Mutations in a minibinder against SsrA-binding protein

The starting design is a helical minibinder of 82 residues that has no reliably predicted position on its target, SsrA-binding protein from Photobacterium profundum. All structures here, and the binding outcomes drawn from them, are computed rather than measured.

Target sequence: MAKKPNKSDNTIAKNRTARHEFAIQDDYEAGLQLQGWEVKAIRNGKVNIAESYVFLRDGEAFISGVTITPLNAASTHVVADPTRTRKLLLNRKEIDKLLGAVNREGQTIVALSMYWKASWVKLKIGTARGKKLHDKRADSKSRDWARDKQRIMKHSTR

Starting design: DDRYARLEEAIEEQARREGSPELRRFARRLRRSPRTEESLAELIAEIRDRRVTFAILSIIATEAGDEFADLAERARRLLRRR

Modelled complex:
């Protein structure tokens, strides 16, 4: 009997802990500005994004902490930094949205997965929010405040 | 000195908006610590919530760029050992 074909595996790397540790608000598909040795290494090896972080500087997006291990042939004559900072390729609208999320909402940008889209490497990134500030404290404080808000503070009563 | 003040201010702003207890404690400890890369690296390495660690590394990279590159690398190496 014919075996089912293997599914195409476009995934290069996943950041499983990111989805466990963060509440993802929005996601975006970014390109990566890669060197030739990095593209070759990605085709033939594993990439680690679990220790990566995304940041914005001078109106551009970058990622640090992505580990791409050089191939032996590449390492002979190339100075290759496996964890160098790499530029993310996003349009201006996407950069502006990320800036708003970071600067006005206090969110963090995390890398979620890296994958092939046709012959291009793409990185899914997401904006993430701290769960404690999101809802619980505001609602709890508001209710407690309504009950006790006064009585207190006529002097520095302690 | 000027760059440290900007870092402290940016981290305090994030702590106020995020409300995370660990991030707020980090901001308070940073304000009371010597303004050295060693002190900052040690504070970062003591963070238990990796989300807070990477948020702080992102702020450092945004505000100071290459001026703290050695610090950021040292902090990431310490995180790897956990």
């Amino acid at each position: 009997m014919a075996k089912k074909p293997n599914k195409s595996d476009n995934t290069i790397a996943k950041n499983r802990t990111a989805r466990h540790e963060f509440a993802i608000q929005d996601d975006y598909e970014a390109g990566l500005q890669l060197q030739g040795w990095e593209v070759k290494a990605i085709r033939n090896g594993k990439v680690n994004i679990a220790e990566s972080y995304v940041f914005l500087r001078d109106g551009e997006a970058f990622i640090s902490g992505v580990t791409i291990t050089p191939l032996n042939a590449a390492s002979t004559h190339v100075v290759a930094d496996p964890t160098r900072t790499r530029k993310l390729l996003l349009n201006r609208k996407e950069i502006d949205k990320l800036l708003g999320a970071v600067n006005r909402e206090g969110q963090t940008i995390v890398a979620l997965s890296m994958y092939w889209k046709a012959s291009w490497v793409k990185l899914k990134i997401g904006t993430a929010r701290g769960k404690k500030l999101h809802d619980k404290r505001a609602d709890s404080k508001s209710r407690d405040w309504a009950r006790d808000k006064q009585r207190i503070m006529k002097h520095s009563t302690r | 000195d000027d760059r440290y003040a900007r870092l402290e201010e940016a981290i305090e702003e994030q702590a106020r908006r995020e409300g995370s207890p660990e991030l707020r404690r980090f901001a308070r400890r940073l304000r009371r610590s010597p303004r050295t890369e060693e002190s900052l690296a040690e504070l970062i390495a003591e963070i238990r919530d990796r989300r807070v660690t990477f948020a702080i590394l992102s702020i450092i990279a945004t505000e100071a760029g290459d001026e703290f590159a050695d610090l950021a690398e040292r902090a990431r190496r310490l995180l790897r050992r956990r």

Each round applies several mutations to the baseline, the best design so far. Residues of the target are marked as such, and all others belong to the binder.

1. If R16->N + R51->W + R80->Y were made, predicted binding would stay about the same. Three arginines, in helices 1, 4 and 5, give way to an amide and two aromatic rings. Neither design has a dependable placement on the target, so there are no contacts to compare, and the starting design remains the baseline.

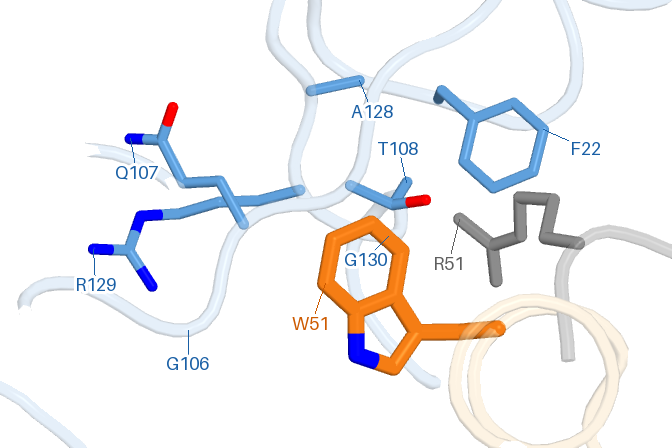
R51->W near target F22, T108 and R129, with the old side chain in gray, the new one in orange and target residues in blue. Here and below, any dashes link polar atoms that lie close in one sampled model; the discussion ignores those that don't recur across predictions.

2. On this prediction, E18->Q + V52->I + A55->W + D66->W would make binding weaker. Helix 1 loses a negative charge, helix 4 gains bulk at two positions, and a loop aspartate becomes tryptophan. The binder still has no clear placement, so contacts cannot explain the decline. The variant is set aside.

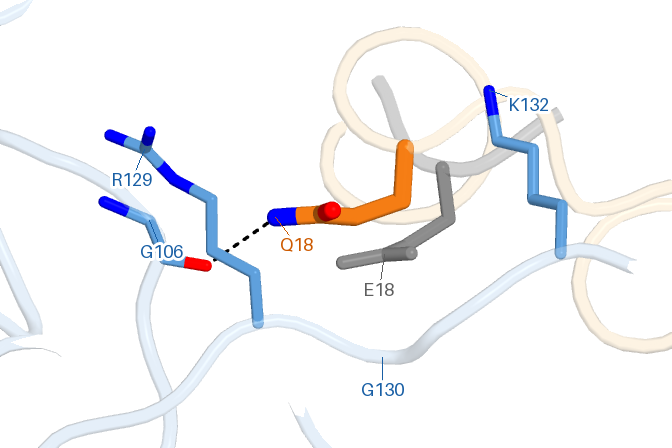
E18->Q near target G106, R129, G130 and K132, with the old binder laid onto the new pose.

3. In silico, the affinity of the A27->V + R51->G + F54->L variant is on par with the baseline. Helix 2 gains a branched side chain, while helix 4 loses an arginine and trades an aromatic ring for leucine. No well-defined interface emerges, and the baseline is unchanged.

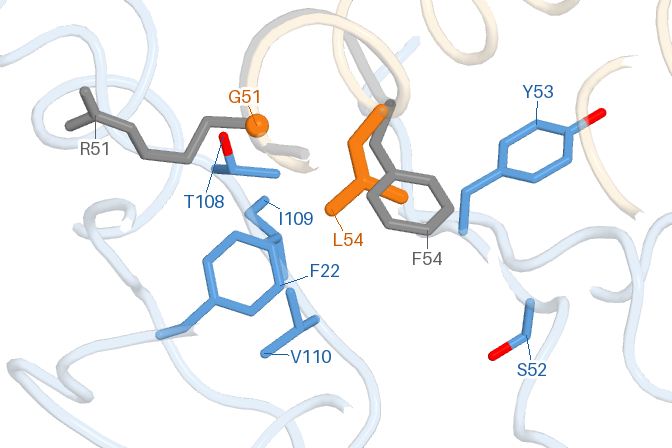
F54->L and R51->G near target F22, Y53 and T108, with the old binder laid onto the new pose.

4. Carrying L57->R + S58->F + T62->I, the design is expected to be a weaker binder than the baseline. All three mutations lie in helix 4, where a hydrophobic residue becomes charged and two small hydroxyl side chains become hydrophobic. With the placement uncertain before and after, the loss cannot be traced to a contact. None of the three is kept.

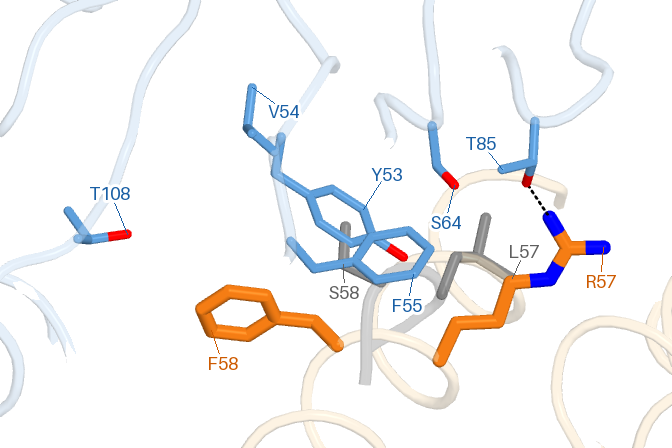
S58->F and L57->R beside target Y53, V54, F55 and S64.

5. As for G19->W + P21->W + S58->I, the binder ends up with worse predicted binding. Tryptophans replace a loop glycine and a proline in helix 2, and isoleucine enters helix 4. Glycine and proline often shape the turn into a helix, so the fold may suffer, but there is no trustworthy interface to examine. The starting design stays in place.

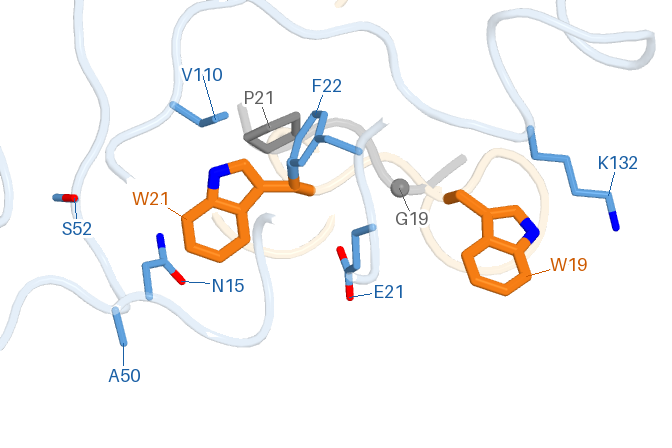
P21->W and G19->W near target E21, F22 and A50, with the old binder laid onto the new pose.

6. In our computational screen, A55->W + A61->M + D66->W is predicted to strengthen binding greatly. The previously unplaced binder now settles against the target's strands. In helix 4, W55 lies against target F22, Q107, T108 and R129, and M61 rests on target Y53 and F55. From the following loop, W66 contacts target F55, R57, F62 and T85 and forms a hydrogen bond with target D58. Broad indole rings and a flexible methionine plausibly suit this surface by covering its exposed aromatic side chains. Both tryptophans also appear in round 2 without benefit, which suggests a role for M61, although the other mutations in that round prevent a clean comparison. All three enter the new baseline.

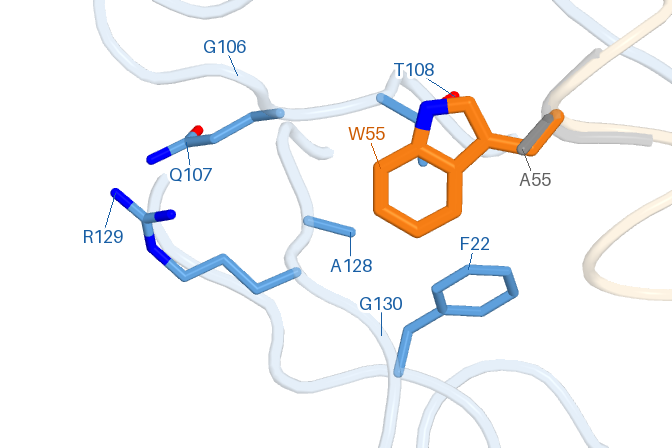
A55->W among target F22, Q107, T108 and R129, with the old binder laid onto the new pose.

7. If E18->Q + F54->L + R76->L were made, predicted binding would improve slightly. In helix 1, Q18 keeps the hydrogen bond that E18 makes to the backbone of target G130, adds one to the backbone of target G106, and lies against target G106 and R129. An amide can donate as well as accept hydrogen bonds, which may suit this exposed backbone. L54 meets target E51 and Y53, as the phenylalanine does. In helix 5, L76 touches target S64 and G65, giving up the arginine's hydrogen bond to the backbone of target E51 and its contacts with target Y53 and T83. Elsewhere, S58 reaches target Y53, while E73 and R77 lose hydrogen bonds to target T83 and E73 approaches the like-charged target D81. The small gain belongs to the set, which is carried forward.

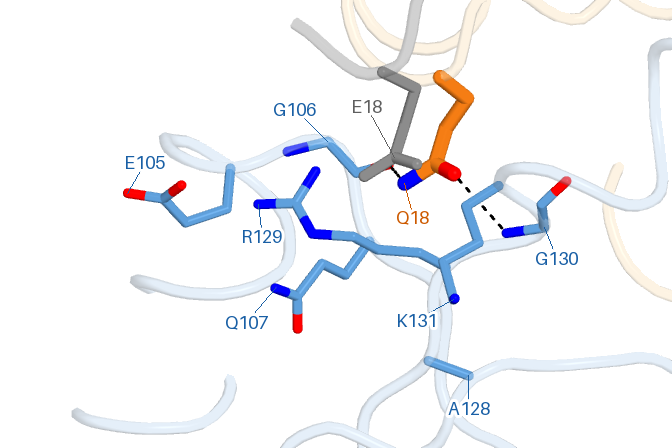
E18->Q beside target G106, R129 and G130.

8. On this prediction, G19->S + M61->L + A64->Q would make binding much weaker. In the baseline, the loop residue G19 has no steady partner and A64 in helix 4 only grazes target R57, whereas M61 covers target Y53 and F55. The variant loses its defined placement. A shorter, branched leucine may fit those two rings less well than methionine, though losing the loop glycine could also matter. The baseline stands.

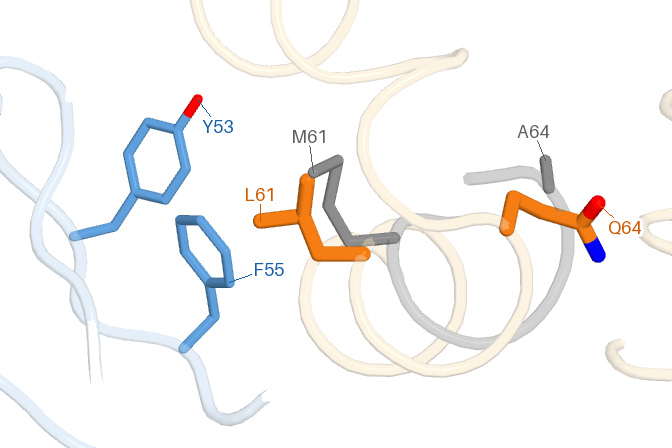
M61->L and A64->Q near target Y53 and F55, with the old binder laid onto the new pose.

9. In silico, the affinity of the Q18->E + E22->R + T62->I + L76->R variant falls far below the baseline. E18 retains only the hydrogen bond to the backbone of target G130. In helix 4, I62 keeps a main-chain hydrogen bond to target R57 and touches target F55, but loses the threonine's packing and hydrogen bond with target L56. R22 in helix 2 reaches target D135, and R76 forms a salt bridge with target E51, yet the binder shifts and W55 leaves target F22. Since the round 6 design has both E18 and R76 and trails only slightly, the lost threonine hydroxyl or the new R22 seems the likelier cause. The variant is dropped.

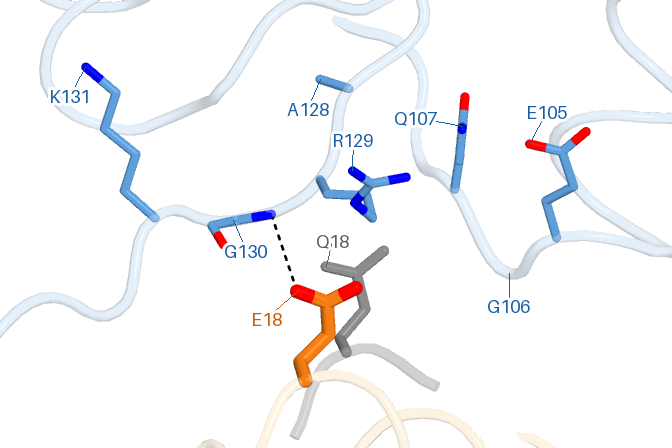
Q18->E beside target G106, R129 and G130.

10. Carrying Y4->F + R17->F + Q18->E + W55->A, the design is expected to bind far more weakly than the baseline. Y4 makes no steady contact, but R17, also in helix 1, lies along target R104, E105 and G106 and hydrogen-bonds to the backbone of target R104. A phenylalanine side chain cannot make that bond, E18 lacks the amide donor, and alanine is probably too short to replace W55 against target F22 and T108. The variant cannot be placed reliably and is not kept.

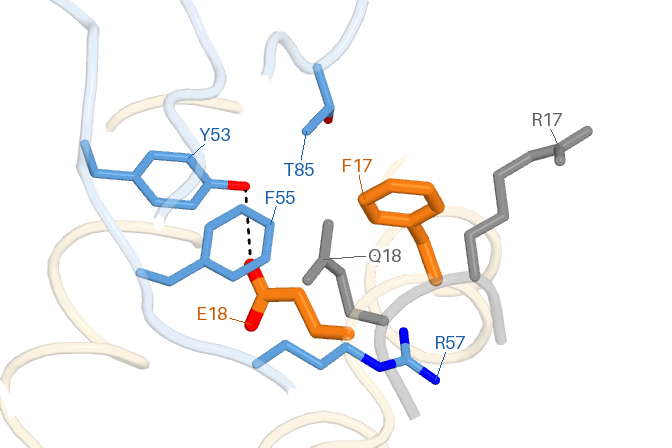
Q18->E and R17->F near target Y53, F55, R57 and T85, with the old binder laid onto the new pose.

11. As for Q14->M + Q18->K + P21->R + W66->H, modelled binding ends up far worse. In the baseline, Q14 and Q18 both meet target G106, P21 touches target H134, and W66 spans target F55, R57, F62 and T85. No clear interface survives. Histidine may be too small for the tryptophan's site, and two added positive charges may be unwelcome on a target rich in lysine and arginine. These effects cannot be separated, and the baseline is retained.

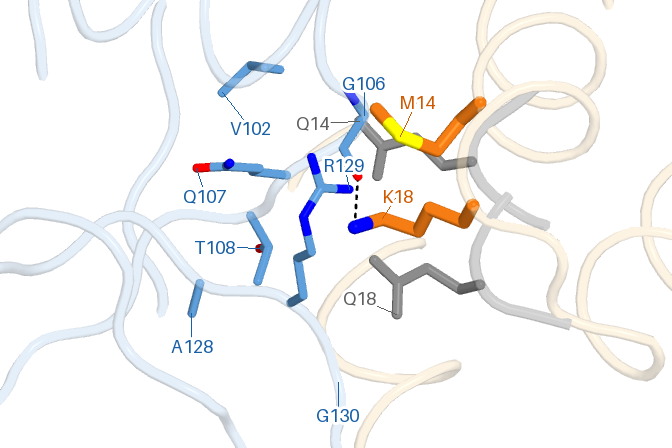
Q18->K and Q14->M near target V102, G106, R129 and G130.

12. In our computational screen, R48->H + M61->L + T62->M + A72->L is predicted to weaken binding sharply. Beforehand, the loop residue R48 rests on target W145, M61 and T62 engage the strand running from target Y53 to R57, and A72 in helix 5 just brushes target Y53. Afterwards the placement is uncertain. The set repeats the leucine of round 8 and, like round 9, removes the hydroxyl at position 62, so a poorer fit to that strand is a reasonable inference. Nothing is carried forward.

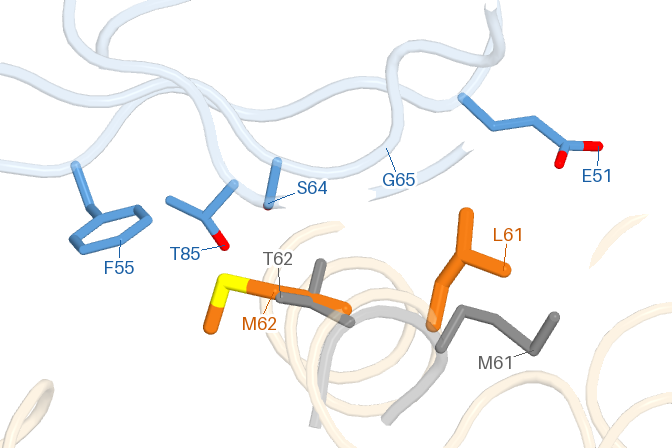
T62->M and M61->L near target F55, S64 and T85, with the old binder laid onto the new pose.

13. If R51->G + A64->G + L71->V were made, computed binding would be essentially unchanged. R51 lies against target E21, whereas G51 only skims target E21, F22 and L133. Position 64 keeps its glancing contact with target R57, and position 71 in helix 5 stays out of the interface. The binder shifts, losing contacts from Q14 and S58 while E13 gains target W145 and R17 gains hydrogen bonds to target N103 and S142. These changes may offset one another, and the baseline stays as it is.

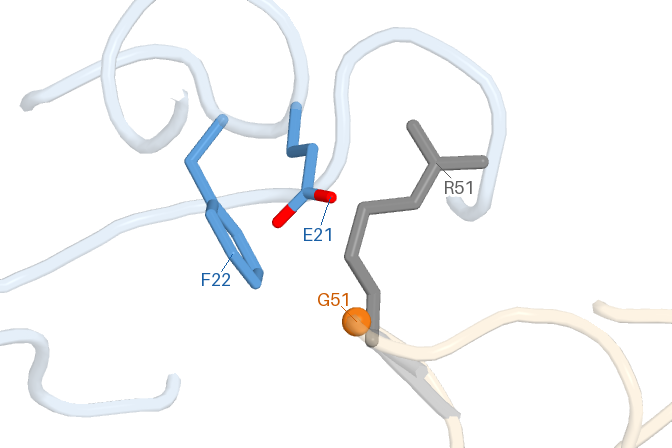
R51->G beside target E21 and F22, with the old binder laid onto the new pose.

14. On this prediction, R3->A + E8->A + I44->V + R81->E would make binding stronger. None of these positions, in helices 1, 3 and 5, makes steady contact with the target before or after, so contacts do not explain the gain. The alanines may stabilize helix 1, or the more negative net charge may suit a basic target, but neither idea is tested separately. All four mutations join the baseline.

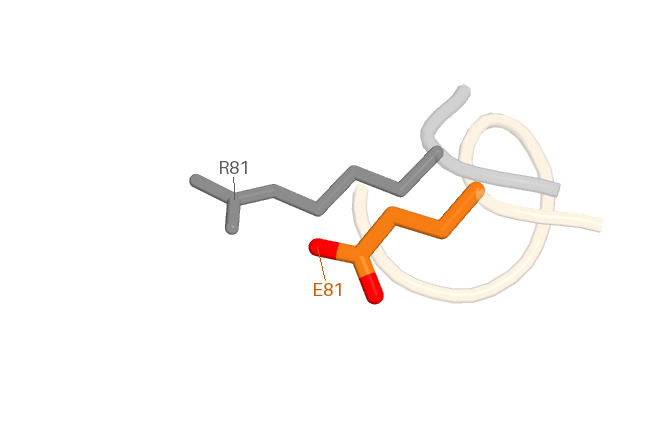
R81->E, with no target residue close enough to be drawn.

15. In silico, the affinity of the R17->L + M61->Q + G65->A variant declines steeply relative to the baseline. Leucine cannot reproduce an arginine's hydrogen bonding at the backbone of target R104, and glutamine puts a polar amide where M61 covers target Y53 and F55. G65 makes only marginal contact with target R57, but its flexibility may help the loop position W66. Any of these changes could explain why the variant has no settled placement. It is discarded.

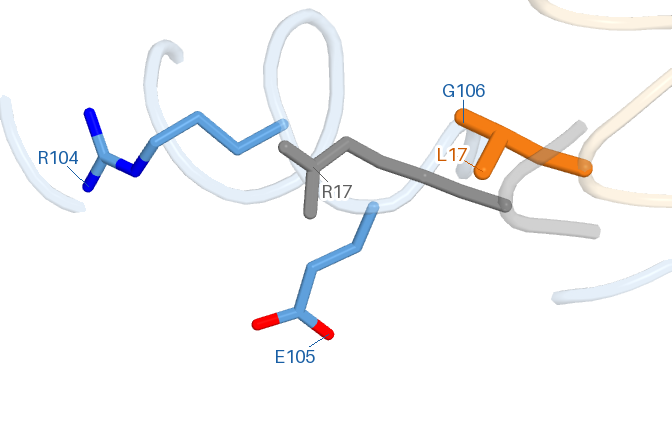
R17->L beside target R104, E105 and G106.

16. Carrying W55->S + S58->Y + M61->L + T62->V, the design is predicted to be a much weaker binder than the baseline. The set rewrites the contact face of helix 4, and the placement becomes unreliable. Serine removes the ring lying on target F22, T108 and G130. Tyrosine may crowd the spot where S58 touches target Y53 and hydrogen-bonds to the backbone of target V54. Leucine again replaces M61, and valine mimics the shape of T62 but has no hydroxyl to offer the backbone of target L56. The baseline is kept.

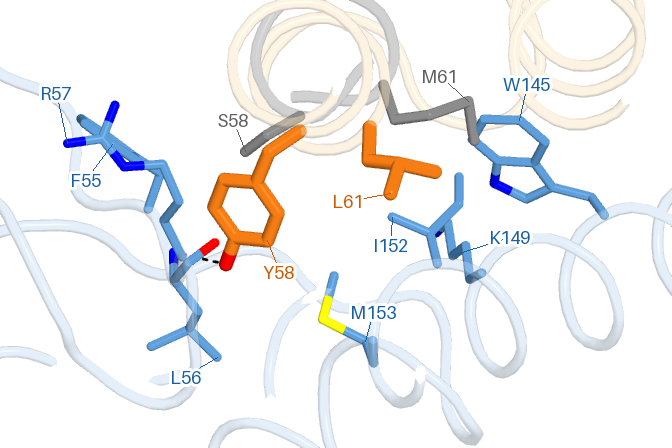
S58->Y and M61->L near target F55, L56, R57 and W145, with the old binder laid onto the new pose.

17. As for R17->F + Q18->E + W55->A, the binder ends up binding far worse in the prediction. The mutated residues are those that reach the backbone of target R104, G106 and G130 and cover target F22, and without them no dependable interface is found. The result echoes round 10 on the newer baseline, showing that a large loss does not require Y4->F. The baseline is unchanged.

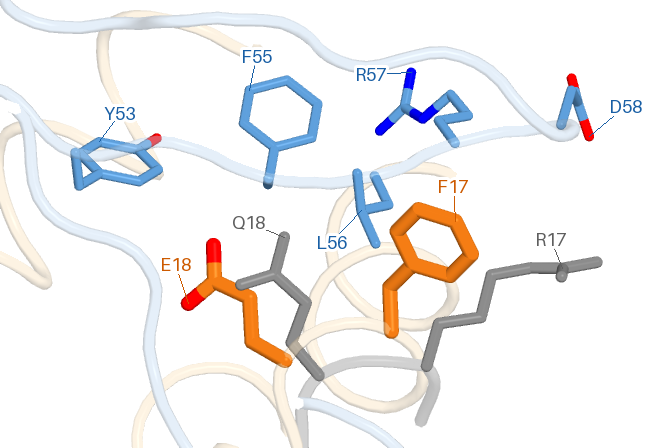
R17->F and Q18->E near target Y53, F55, R57 and D58, with the old binder laid onto the new pose.

18. In our computational screen, L54->A + G65->A + L76->M is predicted to weaken binding severely. In the baseline, both leucines meet target Y53, with L54 also touching target E51 and L76 touching target S64. The variant has no secure placement. Phenylalanine and leucine both serve at position 54 in well-placed designs, so alanine may simply be too small. However, G65->A also features in the loss in round 15, and M76 is not tested alone. The set is rejected.

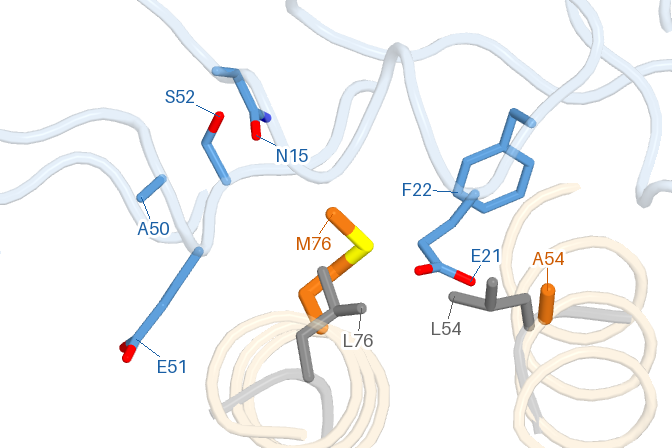
L76->M and L54->A near target E21, F22, E51 and S52, with the old binder laid onto the new pose.

19. If Q18->L + R48->F + W55->A were made, predicted binding would be badly compromised. L18 touches target G130 and L133 but makes neither of the glutamine's hydrogen bonds. A55 has no steady contact where W55 covers target F22, T108 and G130. F48 keeps the contact with target W145 and adds target R137, K141 and S142. Meanwhile the binder shifts, bringing R17 near target R129 and R25 near target R137, both like-charge pairings. The wider packing at position 48 apparently cannot make up for the other changes, and the variant is not kept.

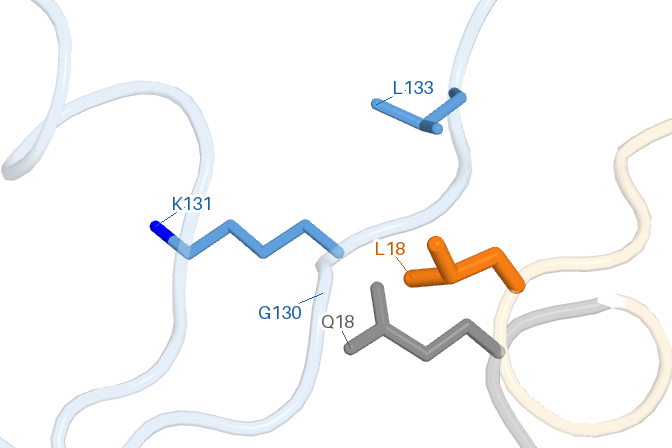
Q18->L beside target G130, K131 and L133, with the old binder laid onto the new pose.

The best design is the one from round 14, which accumulates R3->A + E8->A + E18->Q + I44->V + F54->L + A55->W + A61->M + D66->W + R76->L + R81->E. It has a confidently modelled interface and is predicted to bind far better than the starting design.

Final design: DDAYARLAEAIEEQARRQGSPELRRFARRLRRSPRTEESLAELVAEIRDRRVTLWILSIIMTEAGWEFADLAERALRLLRER

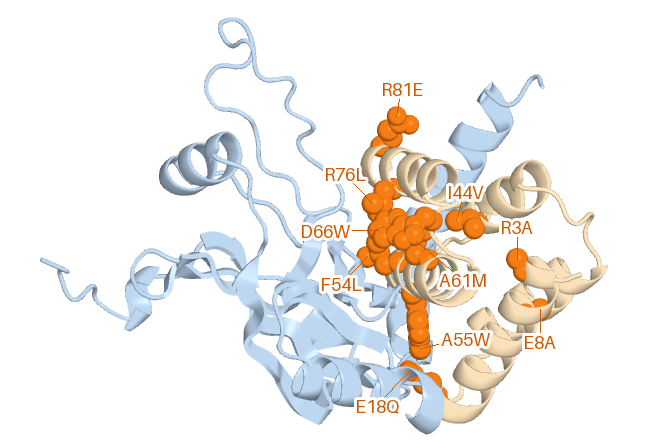
The whole final complex, with the target in pale blue, the binder in pale orange and the side chains that differ from the start as orange spheres.

The predictions favor a binder that covers the aromatic residues on the target's strands, chiefly with helix 4 and the loop after it. The preferred side chains are tryptophan at position 55 against target F22 and T108, methionine at 61 across target Y53 and F55, and tryptophan at 66 against target F55, R57 and F62. Leucines at 54, 57 and 76 complete the hydrophobic cover of target Y53.

Around this patch, the predictions favor polar side chains that can hydrogen-bond to exposed backbone. Small hydroxyl residues at 58 and 62 meet target V54 and L56, arginine at 17 meets target R104, and glutamine at 18 meets target G106 and G130. R50 and R80 add salt bridges to target E21 and E51, respectively. Positions 51, 64 and 71 appear tolerant of smaller residues, and changes away from the interface can also help.

The predictions disfavor sets that shrink L54, W55 or W66, exchange M61 for leucine or glutamine, replace G65 with alanine, or put bulky or hydrophobic residues in place of the polar ones at 17, 18, 58 and 62. Because every round changes several residues, these preferences are inferences, best supported where they recur, as at positions 55, 61 and 62.